Mutational analysis of a minibinder against restriction endonuclease subunit S

The target was a bacterial restriction endonuclease subunit S, possibly a single domain of the full protein.

Target sequence: MFGDEKRYPSKSIAEVANICRGASPRPISDYLTEDVNGVNWIKIGDISIDDIYVTHTAEKITKEGAKKSRYVTPGDFILSNSMSFGRPYILGIEGCVHDGWLIISDYQESLNTLFFYYELRANQVQSQFNALANGTTVENLNTDLVKGVNIIVPSIELQNEFADYAQFCDKLKFEVQKLVKNHLKYIYI

The starting binder was a helical protein of 66 residues: MTEEEKRAVLEELRRVIRAHLKRKLEEYAGNKDSPPYRYFQSVILDVTTERSVEGLVNNGLWDELQ

Co-folded model of the target and the binder:
């Protein structure tokens, strides 16, 4: 990510964060609710592959169901535990998380949220996930695998600078789309 | 359009997009030696591959250019 990563402190994810698995109350149909005061029920189907943030859910569960699940808050990460193993998403809402996800929380003393998002997506981390996933059963070892993954932990100032650049570059997507459209119109005229 | 003409349009778009992104990032940067600046400078090449730019114009845009 920053070229010579040996220049930066390196830690395992377990050294800077809490990692656990989601949980589903069973049978889920007993706990689904239409109550506006219900708890958001976060499932794989609520997320598009290109999303950074989880901002809404199709379903809610009762507070009784939530006691049998895992609660998350805005800023927590969920990590795919399936075909796209290792793909991170940031919670923009609070709720409970299906047992098909891993949850990463309690990292903010060490890591800027957006910096951590891009680090988890980077080839250095993704290659560690891919190498470990090929050799093991998915469920129990996935939590242990994520705990052992090595990341860099640069100064918070550098992480914040990175996050600012990332946000700036994300805004350029709209400029590129407009540029392409205008340039194609120019060729036709 | 012929395949040769489409390829030429894509190459022009890649050049135009790269120049725009490079200019915008340089104008934004306070310190051009910073690791974040260098990282996002390199990302410009990754997002302007022929395949990436082709994706921006596909799904019927070639027909609209007719």
């Amino acid at each position: 990510m920053f070229g010579d990563e040996k220049r930066y402190p390196s830690k395992s994810i377990a050294e800077v964060a809490n990692i656990c698995r989601g949980a589903s109350p069973r049978p889920i149909s007993d706990y689904l609710t239409e109550d506006v005061n219900g708890v958001n029920w976060i499932k794989i189907g609520d997320i598009s592959i290109d999303d950074i943030y989880v901002t809404h859910t199709a379903e809610k569960i009762t507070k009784e169901g939530a006691k049998k699940s895992r609660y998350v808050t805005p800023g927590d990460f969920i990590l795919s535990n399936s075909m796209s193993f290792g793909r991170p998403y940031i919670l923009g809402i609070e709720g409970c998380v299906h047992d098909g996800w891993l949850i990463i929380s309690d990292y903010q003393e060490s890591l800027n949220t957006l910096f951590f998002y891009y680090e988890l997506r980077a080839n250095q981390v993704q290659s560690q996930f891919n190498a470990l996933a090929n050799g093991t059963t998915v469920e129990n070892l996935n939590t242990d695998l994520v705990k052992g993954v090595n990341i860099i932990v640069p100064s918070i100032e550098l992480q914040n600078e990175f996050a600012d650049y990332a946000q700036f570059c994300d805004k350029l997507k709209f400029e590129v789309q407009k540029l392409v459209k205008n340039h194609l119109k120019y060729i036709y005229i | 359009m012929t395949e040769e003409e489409k390829r030429a349009v894509l190459e022009e778009l890649r050049r135009v997009i790269r120049a725009h992104l490079k200019r915008k990032l340089e104008e934004y940067a306070g310190n051009k030696d910073s690791p974040p600046y260098r990282y996002f400078q390199s990302v410009i090449l990754d997002v302007t591959t022929e395949r990436s730019v082709e994706g921006l114009v596909n799904n019927g845009l070639w027909d609209e250019l007719q």

The site lay mainly along the target's C-terminal helical stretch, from Leu158 to Tyr188, where hydrophobic side chains were interspersed with acidic ones. All structures and effects on binding were computed rather than measured. Each mutant was made from, and compared with, the best binder so far, called the parent.

1. Tyr28Phe, Ser34Asn and Phe40Leu together brought a large predicted loss of binding. In the parent, Tyr28 had hydrogen-bonded to the backbone of target Asp164, Ser34 had bonded to target Glu161, and Phe40 had rested against target Phe162, Tyr165, Ala166 and Cys169. The mutant could not be placed reliably, so no single mutation could be blamed.

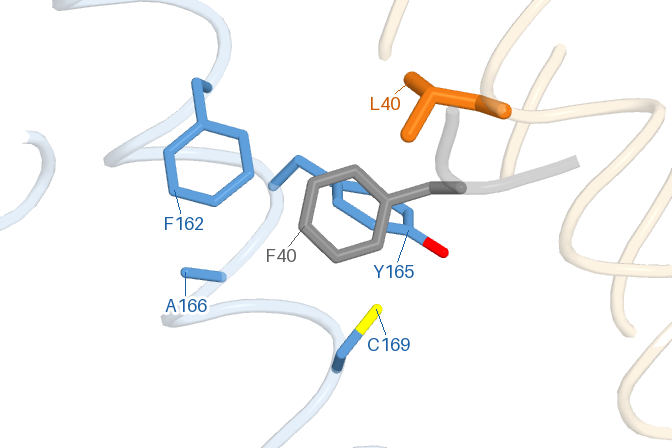
Phe40Leu beside target Phe162, Tyr165, Ala166 and Cys169, with the old side chain gray, the new one orange and target residues blue. Here and below, any dashes link polar atoms that lie close in one sampled model; the text follows the consensus of the predictions, so the two can differ.

2. Predicted affinity following Glu64Gln and Gln66Phe turned out much lower. Glu64 had no consistent partner, and the terminal Gln66 only grazed target Tyr188. These sparse contacts did not explain why the mutant lacked a dependable binding mode.

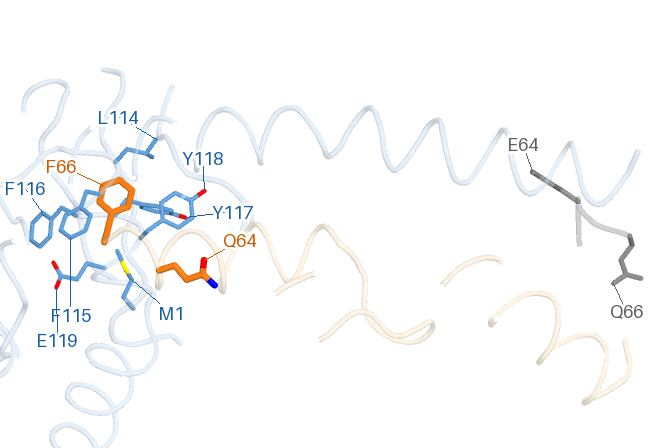
Glu64Gln and Gln66Phe, with the mutant laid onto the parent's pose and target Met1 and Leu114 to Glu119 drawn.

3. For the Lys24Arg, Gln66Leu mutant, computed affinity declined steeply. Lys24, in the first helix, had lain against target Leu172 and formed a salt bridge with Glu175. Arginine preserves that charge, yet no credible complex emerged to show what had changed.

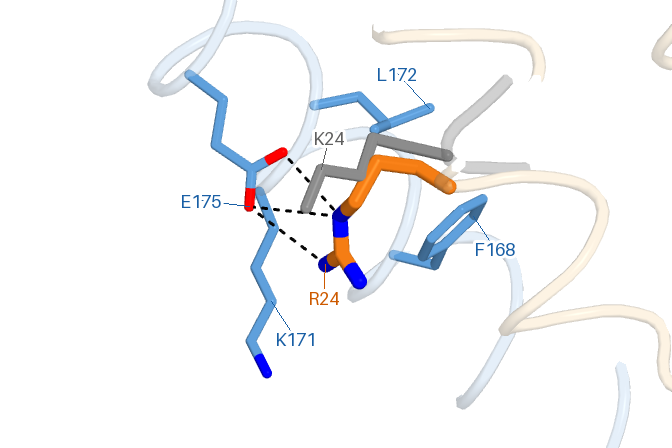
Lys24Arg near target Phe168, Lys171, Leu172 and Glu175.

4. Carrying Lys24Arg and Pro36Ala, the mutant was predicted to be a stronger binder, and it became the parent. Arg24 kept both of lysine's interactions and also reached target Phe168. Ala36, in the second helix, retained target Glu161, Phe162 and Tyr165 but gave up Leu158. The credit could not be divided, although arginine was evidently acceptable here, casting suspicion on Gln66Leu in the preceding mutant.

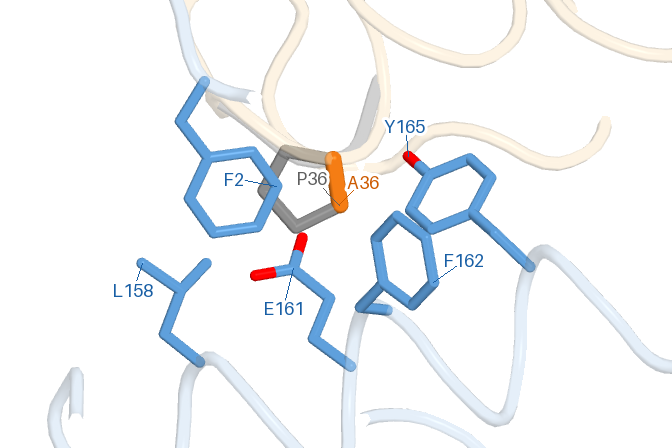
Pro36Ala among target Phe2, Leu158, Glu161, Phe162 and Tyr165.

5. The Tyr28Glu, Gln66Val mutant, modelled with the target, seemed a far weaker binder. Tyr28 had packed against target Tyr165 and Phe168, whereas Gln66 made no lasting contact. Glutamate may have sacrificed that packing while bringing a like charge near target Asp164, but the mutant's position was too uncertain to confirm this.

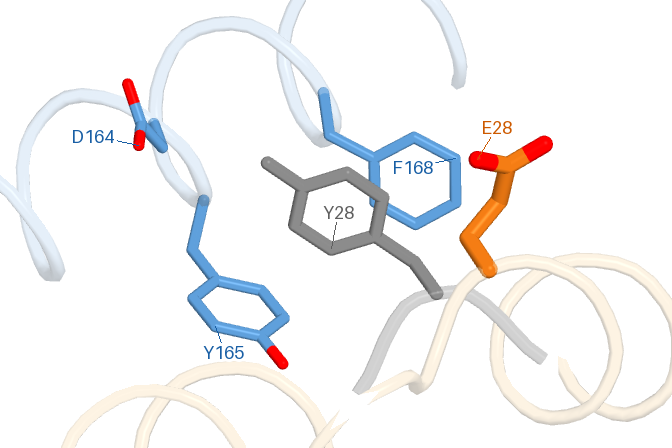
Tyr28Glu beside target Asp164, Tyr165 and Phe168.

6. Ala29Val with Gln66Glu greatly weakened the predicted interface. Ala29 had sat against target Tyr165, where a branched side chain might be crowded, although no trustworthy complex was obtained. Every mutant altering Gln66 had now fared badly, but always alongside another mutation.

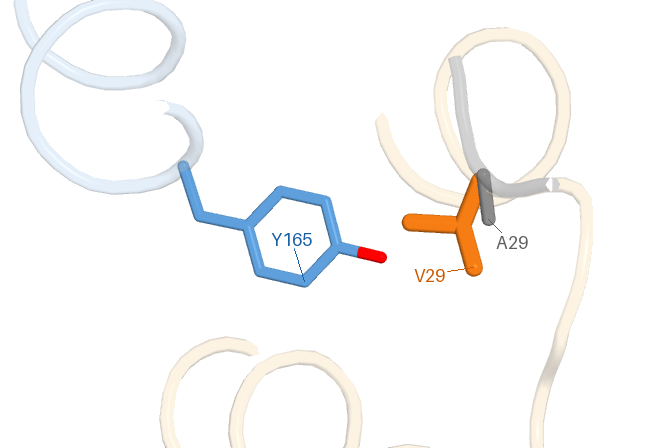
Ala29Val next to target Tyr165.

7. His20Ile led to a predicted loss of binding. Isoleucine kept histidine's contact with target Leu179 but could not hydrogen-bond to Glu175. The binder shifted, bringing its Leu56 against target Gln177 while separating its Leu13, Val16 and Arg24 from target His183, Leu179 and Phe168, respectively. The polar bond may have helped hold the first helix in register.

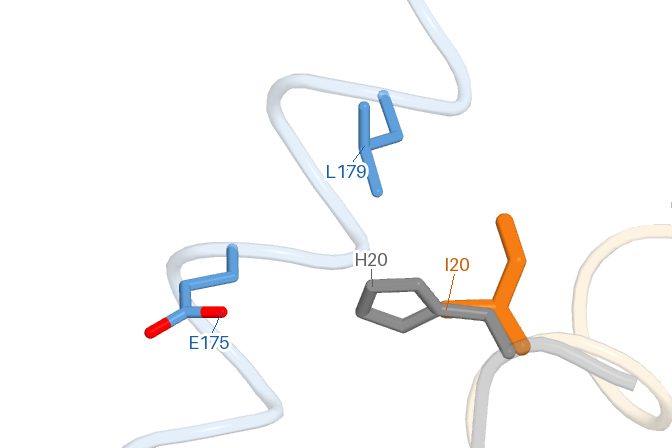
His20Ile beside target Glu175 and Leu179.

8. Modelled affinity after Leu13Met and Ala36Lys was much lower. Met13 kept leucine's partners, target Val180, His183 and Leu184. Lys36, however, lost alanine's packing and merely brushed target Glu161, while nearby binder Ser34 lost its bond to that glutamate. The contacts suggested that lysine was the more disruptive change, though neither was tested alone.

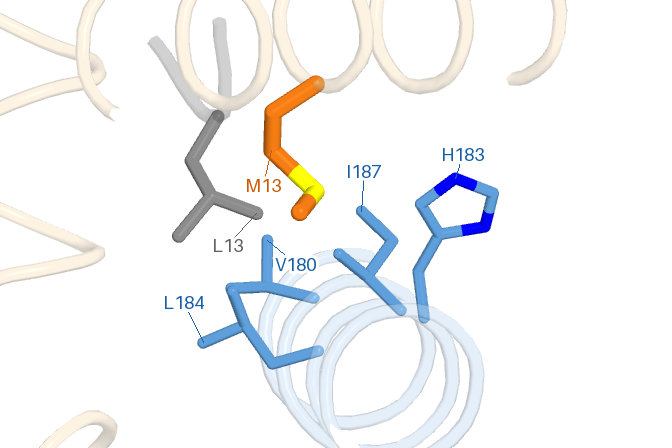
Leu13Met among target Val180, His183, Leu184 and Ile187.

9. For the Leu13Ala mutant, predicted affinity fell sharply, and no reliable pose remained. Leucine had covered target Val180, His183 and Leu184. A methyl group was probably too small to do the same, suggesting that this end of the helix needed a substantial hydrophobic anchor.

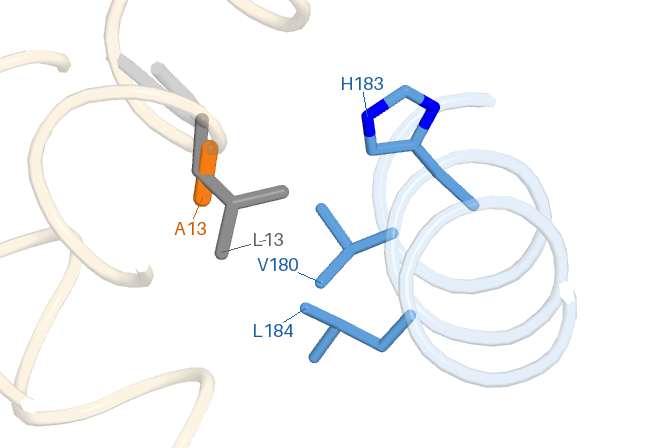
Leu13Ala facing target Val180, His183 and Leu184.

10. With Tyr39Trp, the mutant was expected to bind far more strongly, and it became the parent. Tyrosine had touched target Met1 and Phe162; tryptophan added Phe2 and Ile152, presumably because its larger ring filled this hydrophobic region better. The binder also moved, and its Glu12 and Tyr28 gained hydrogen bonds to target His183 and Asp164, respectively. Some packing was lost, including that of binder Phe40 against target Ala166.

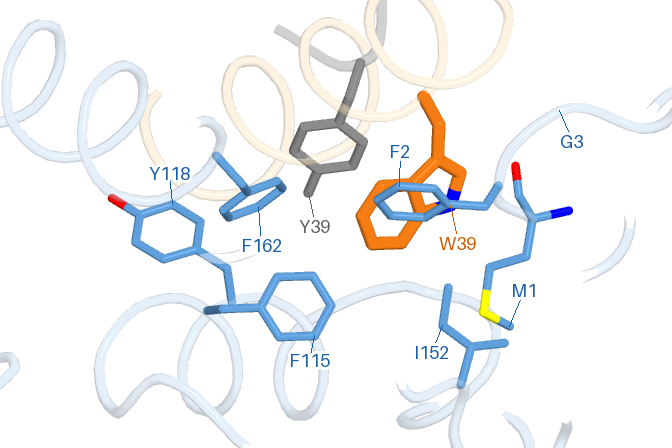
Tyr39Trp among target Met1, Phe2, Gly3, Phe115, Tyr118, Ile152 and Phe162.

11. The Tyr28Arg mutant seemed about equal to the parent in modelled binding and was not retained. Arginine replaced the hydrogen bond to target Asp164 with a salt bridge and still lay against Tyr165 and Phe168. An aromatic ring thus appeared dispensable when a long side chain supplied both packing and a partner for the aspartate.

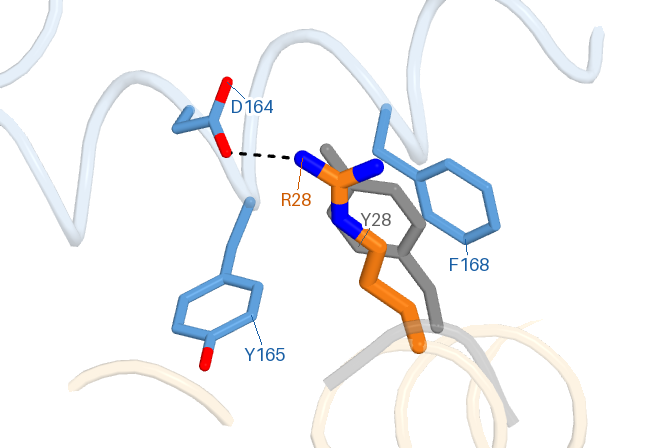
Tyr28Arg beside target Asp164, Tyr165 and Phe168.

12. Glu54Ile and Asn58Phe severely weakened the computed interface, leaving the binder's placement uncertain. In the parent, Glu54 had touched target Ile49 and Asp50 and formed a salt bridge with Arg87, while Asn58 skimmed the same target loop. Two hydrophobic side chains probably suited this charged patch poorly.

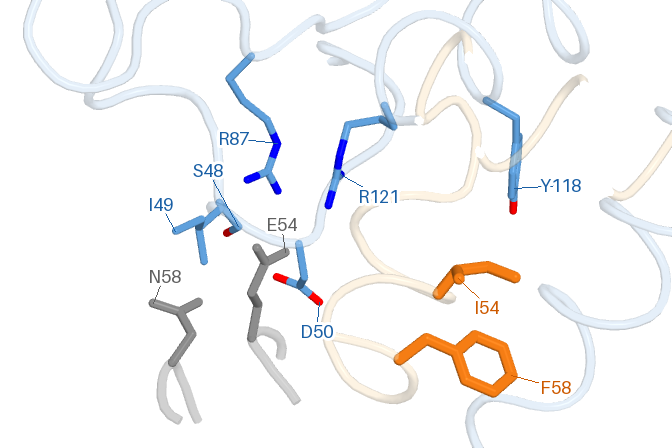
Glu54Ile and Asn58Phe, with the mutant laid onto the parent's pose, near target Ser48, Ile49, Asp50 and Arg87.

13. Ala36Ser with Phe40Ala produced a predicted loss of binding. Ala36 had by now only marginal contacts, whereas serine packed against target Glu161, Phe162 and Tyr165 and bonded to the Phe162 backbone. Ala40 kept target Tyr165 but lost Phe2, Leu158 and Phe162. The pose shifted, and binder Tyr28 left target Asp164. The lost bulk plausibly outweighed serine's gains.

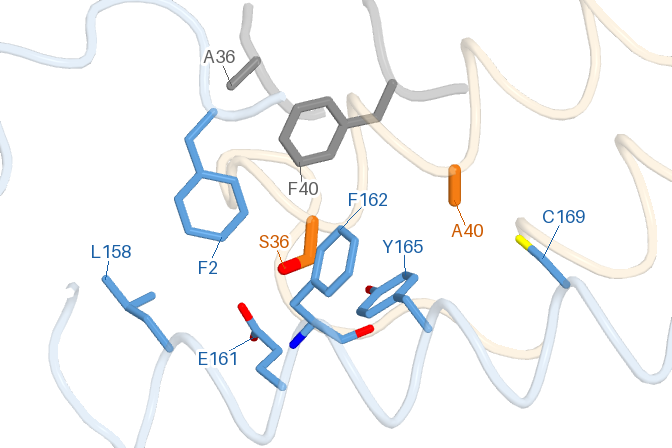
Ala36Ser and Phe40Ala, with the parent laid onto the new pose, near target Phe2, Leu158, Glu161, Phe162 and Tyr165.

14. Predicted affinity following Phe40His was essentially unchanged, and the parent was kept. Of phenylalanine's partners, histidine retained only target Phe162. The other contacts therefore seemed expendable, and a ring against Phe162 may have been enough.

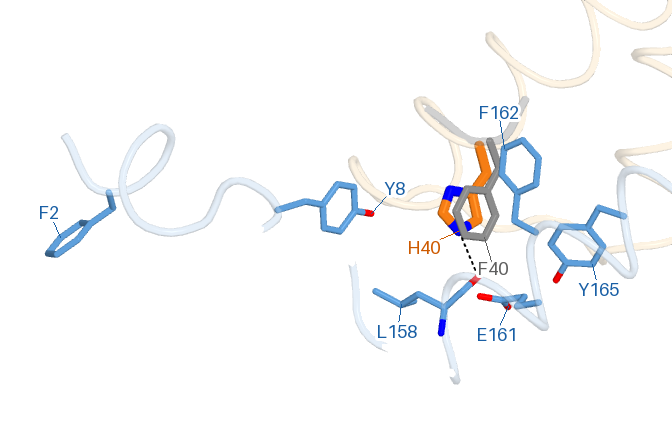
Phe40His among target Phe2, Tyr8, Leu158, Glu161, Phe162 and Tyr165.

15. For the Lys32Arg, Val43Ile mutant, computed affinity held steady, and neither mutation was carried forward. Arg32 formed a salt bridge with target Glu161, where lysine had no regular partner, but an exposed loop pairing may be worth little. Ile43 touched the same target residues as valine: Tyr118, Ala122 and Phe162. Binder Trp39 exchanged target Phe2 for Asp4.

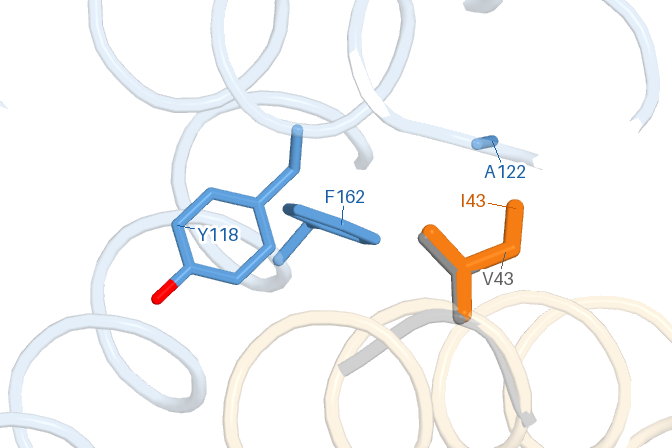
Val43Ile beside target Tyr118, Ala122 and Phe162.

16. Carrying Ala36Glu, Val47Thr and Leu56Met, the mutant was predicted to bind more strongly, and all three were kept. Where alanine had made only glancing contacts, Glu36 packed against target Met1 and Tyr8, hydrogen-bonded to Tyr8 and formed a salt bridge with Arg7. Thr47 kept valine's partners, target Tyr118 and Arg121. Met56 retained target Val180 and added Val176 and Gln177, although binder Leu65 lost target Tyr188. Charge pairing and broader packing could both have contributed.

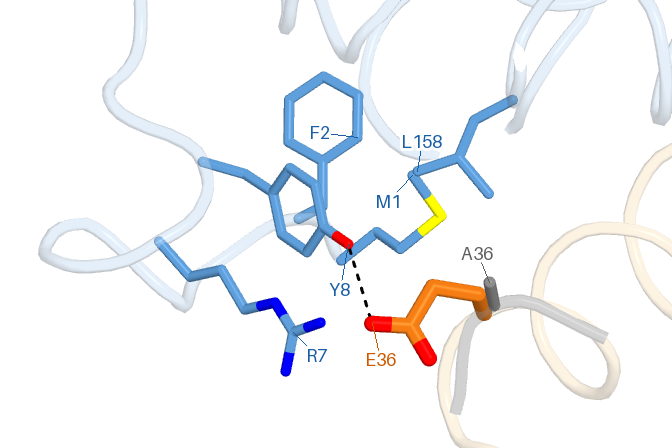
Ala36Glu near target Met1, Phe2, Arg7, Tyr8 and Leu158.

This last mutant was the best overall, with a confidently modelled interface and far stronger predicted binding than the starting binder. It differed by Lys24Arg, Pro36Glu, Tyr39Trp, Val47Thr and Leu56Met.

Final sequence: MTEEEKRAVLEELRRVIRAHLKRRLEEYAGNKDSPEYRWFQSVILDTTTERSVEGMVNNGLWDELQ

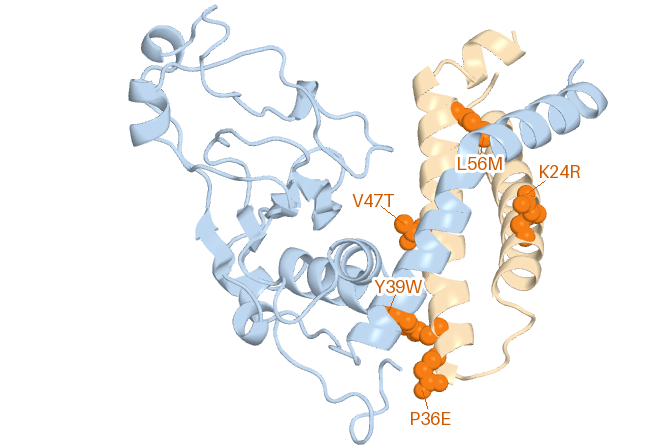
The final complex, with the target pale blue, the binder pale orange and side chains that differ from the start as orange spheres.

The predictions favored hydrophobic anchors bordered by matched polar groups. The clearest anchors were binder Trp39, against target Met1, Phe2, Ile152 and Phe162, and binder Leu13, against target Val180 and Leu184. Binder position 40 accepted either a phenylalanine or a histidine ring. Along the first helix, target Glu175 was well served by binder His20 and Arg24, and target Asp164 by tyrosine or arginine at binder position 28. The best design also set acidic Glu36 and Glu54 opposite target Arg7 and Arg87, respectively, and Met56 against target Val176 and Val180.

The predictions argued against shrinking binder Leu13 or making His20 hydrophobic. With less certainty, because the mutations came in combination, they also disfavored glutamate at binder position 28, valine at 29, lysine at 36, alanine at 40, hydrophobic residues at 54 and 58, and replacement of Gln66.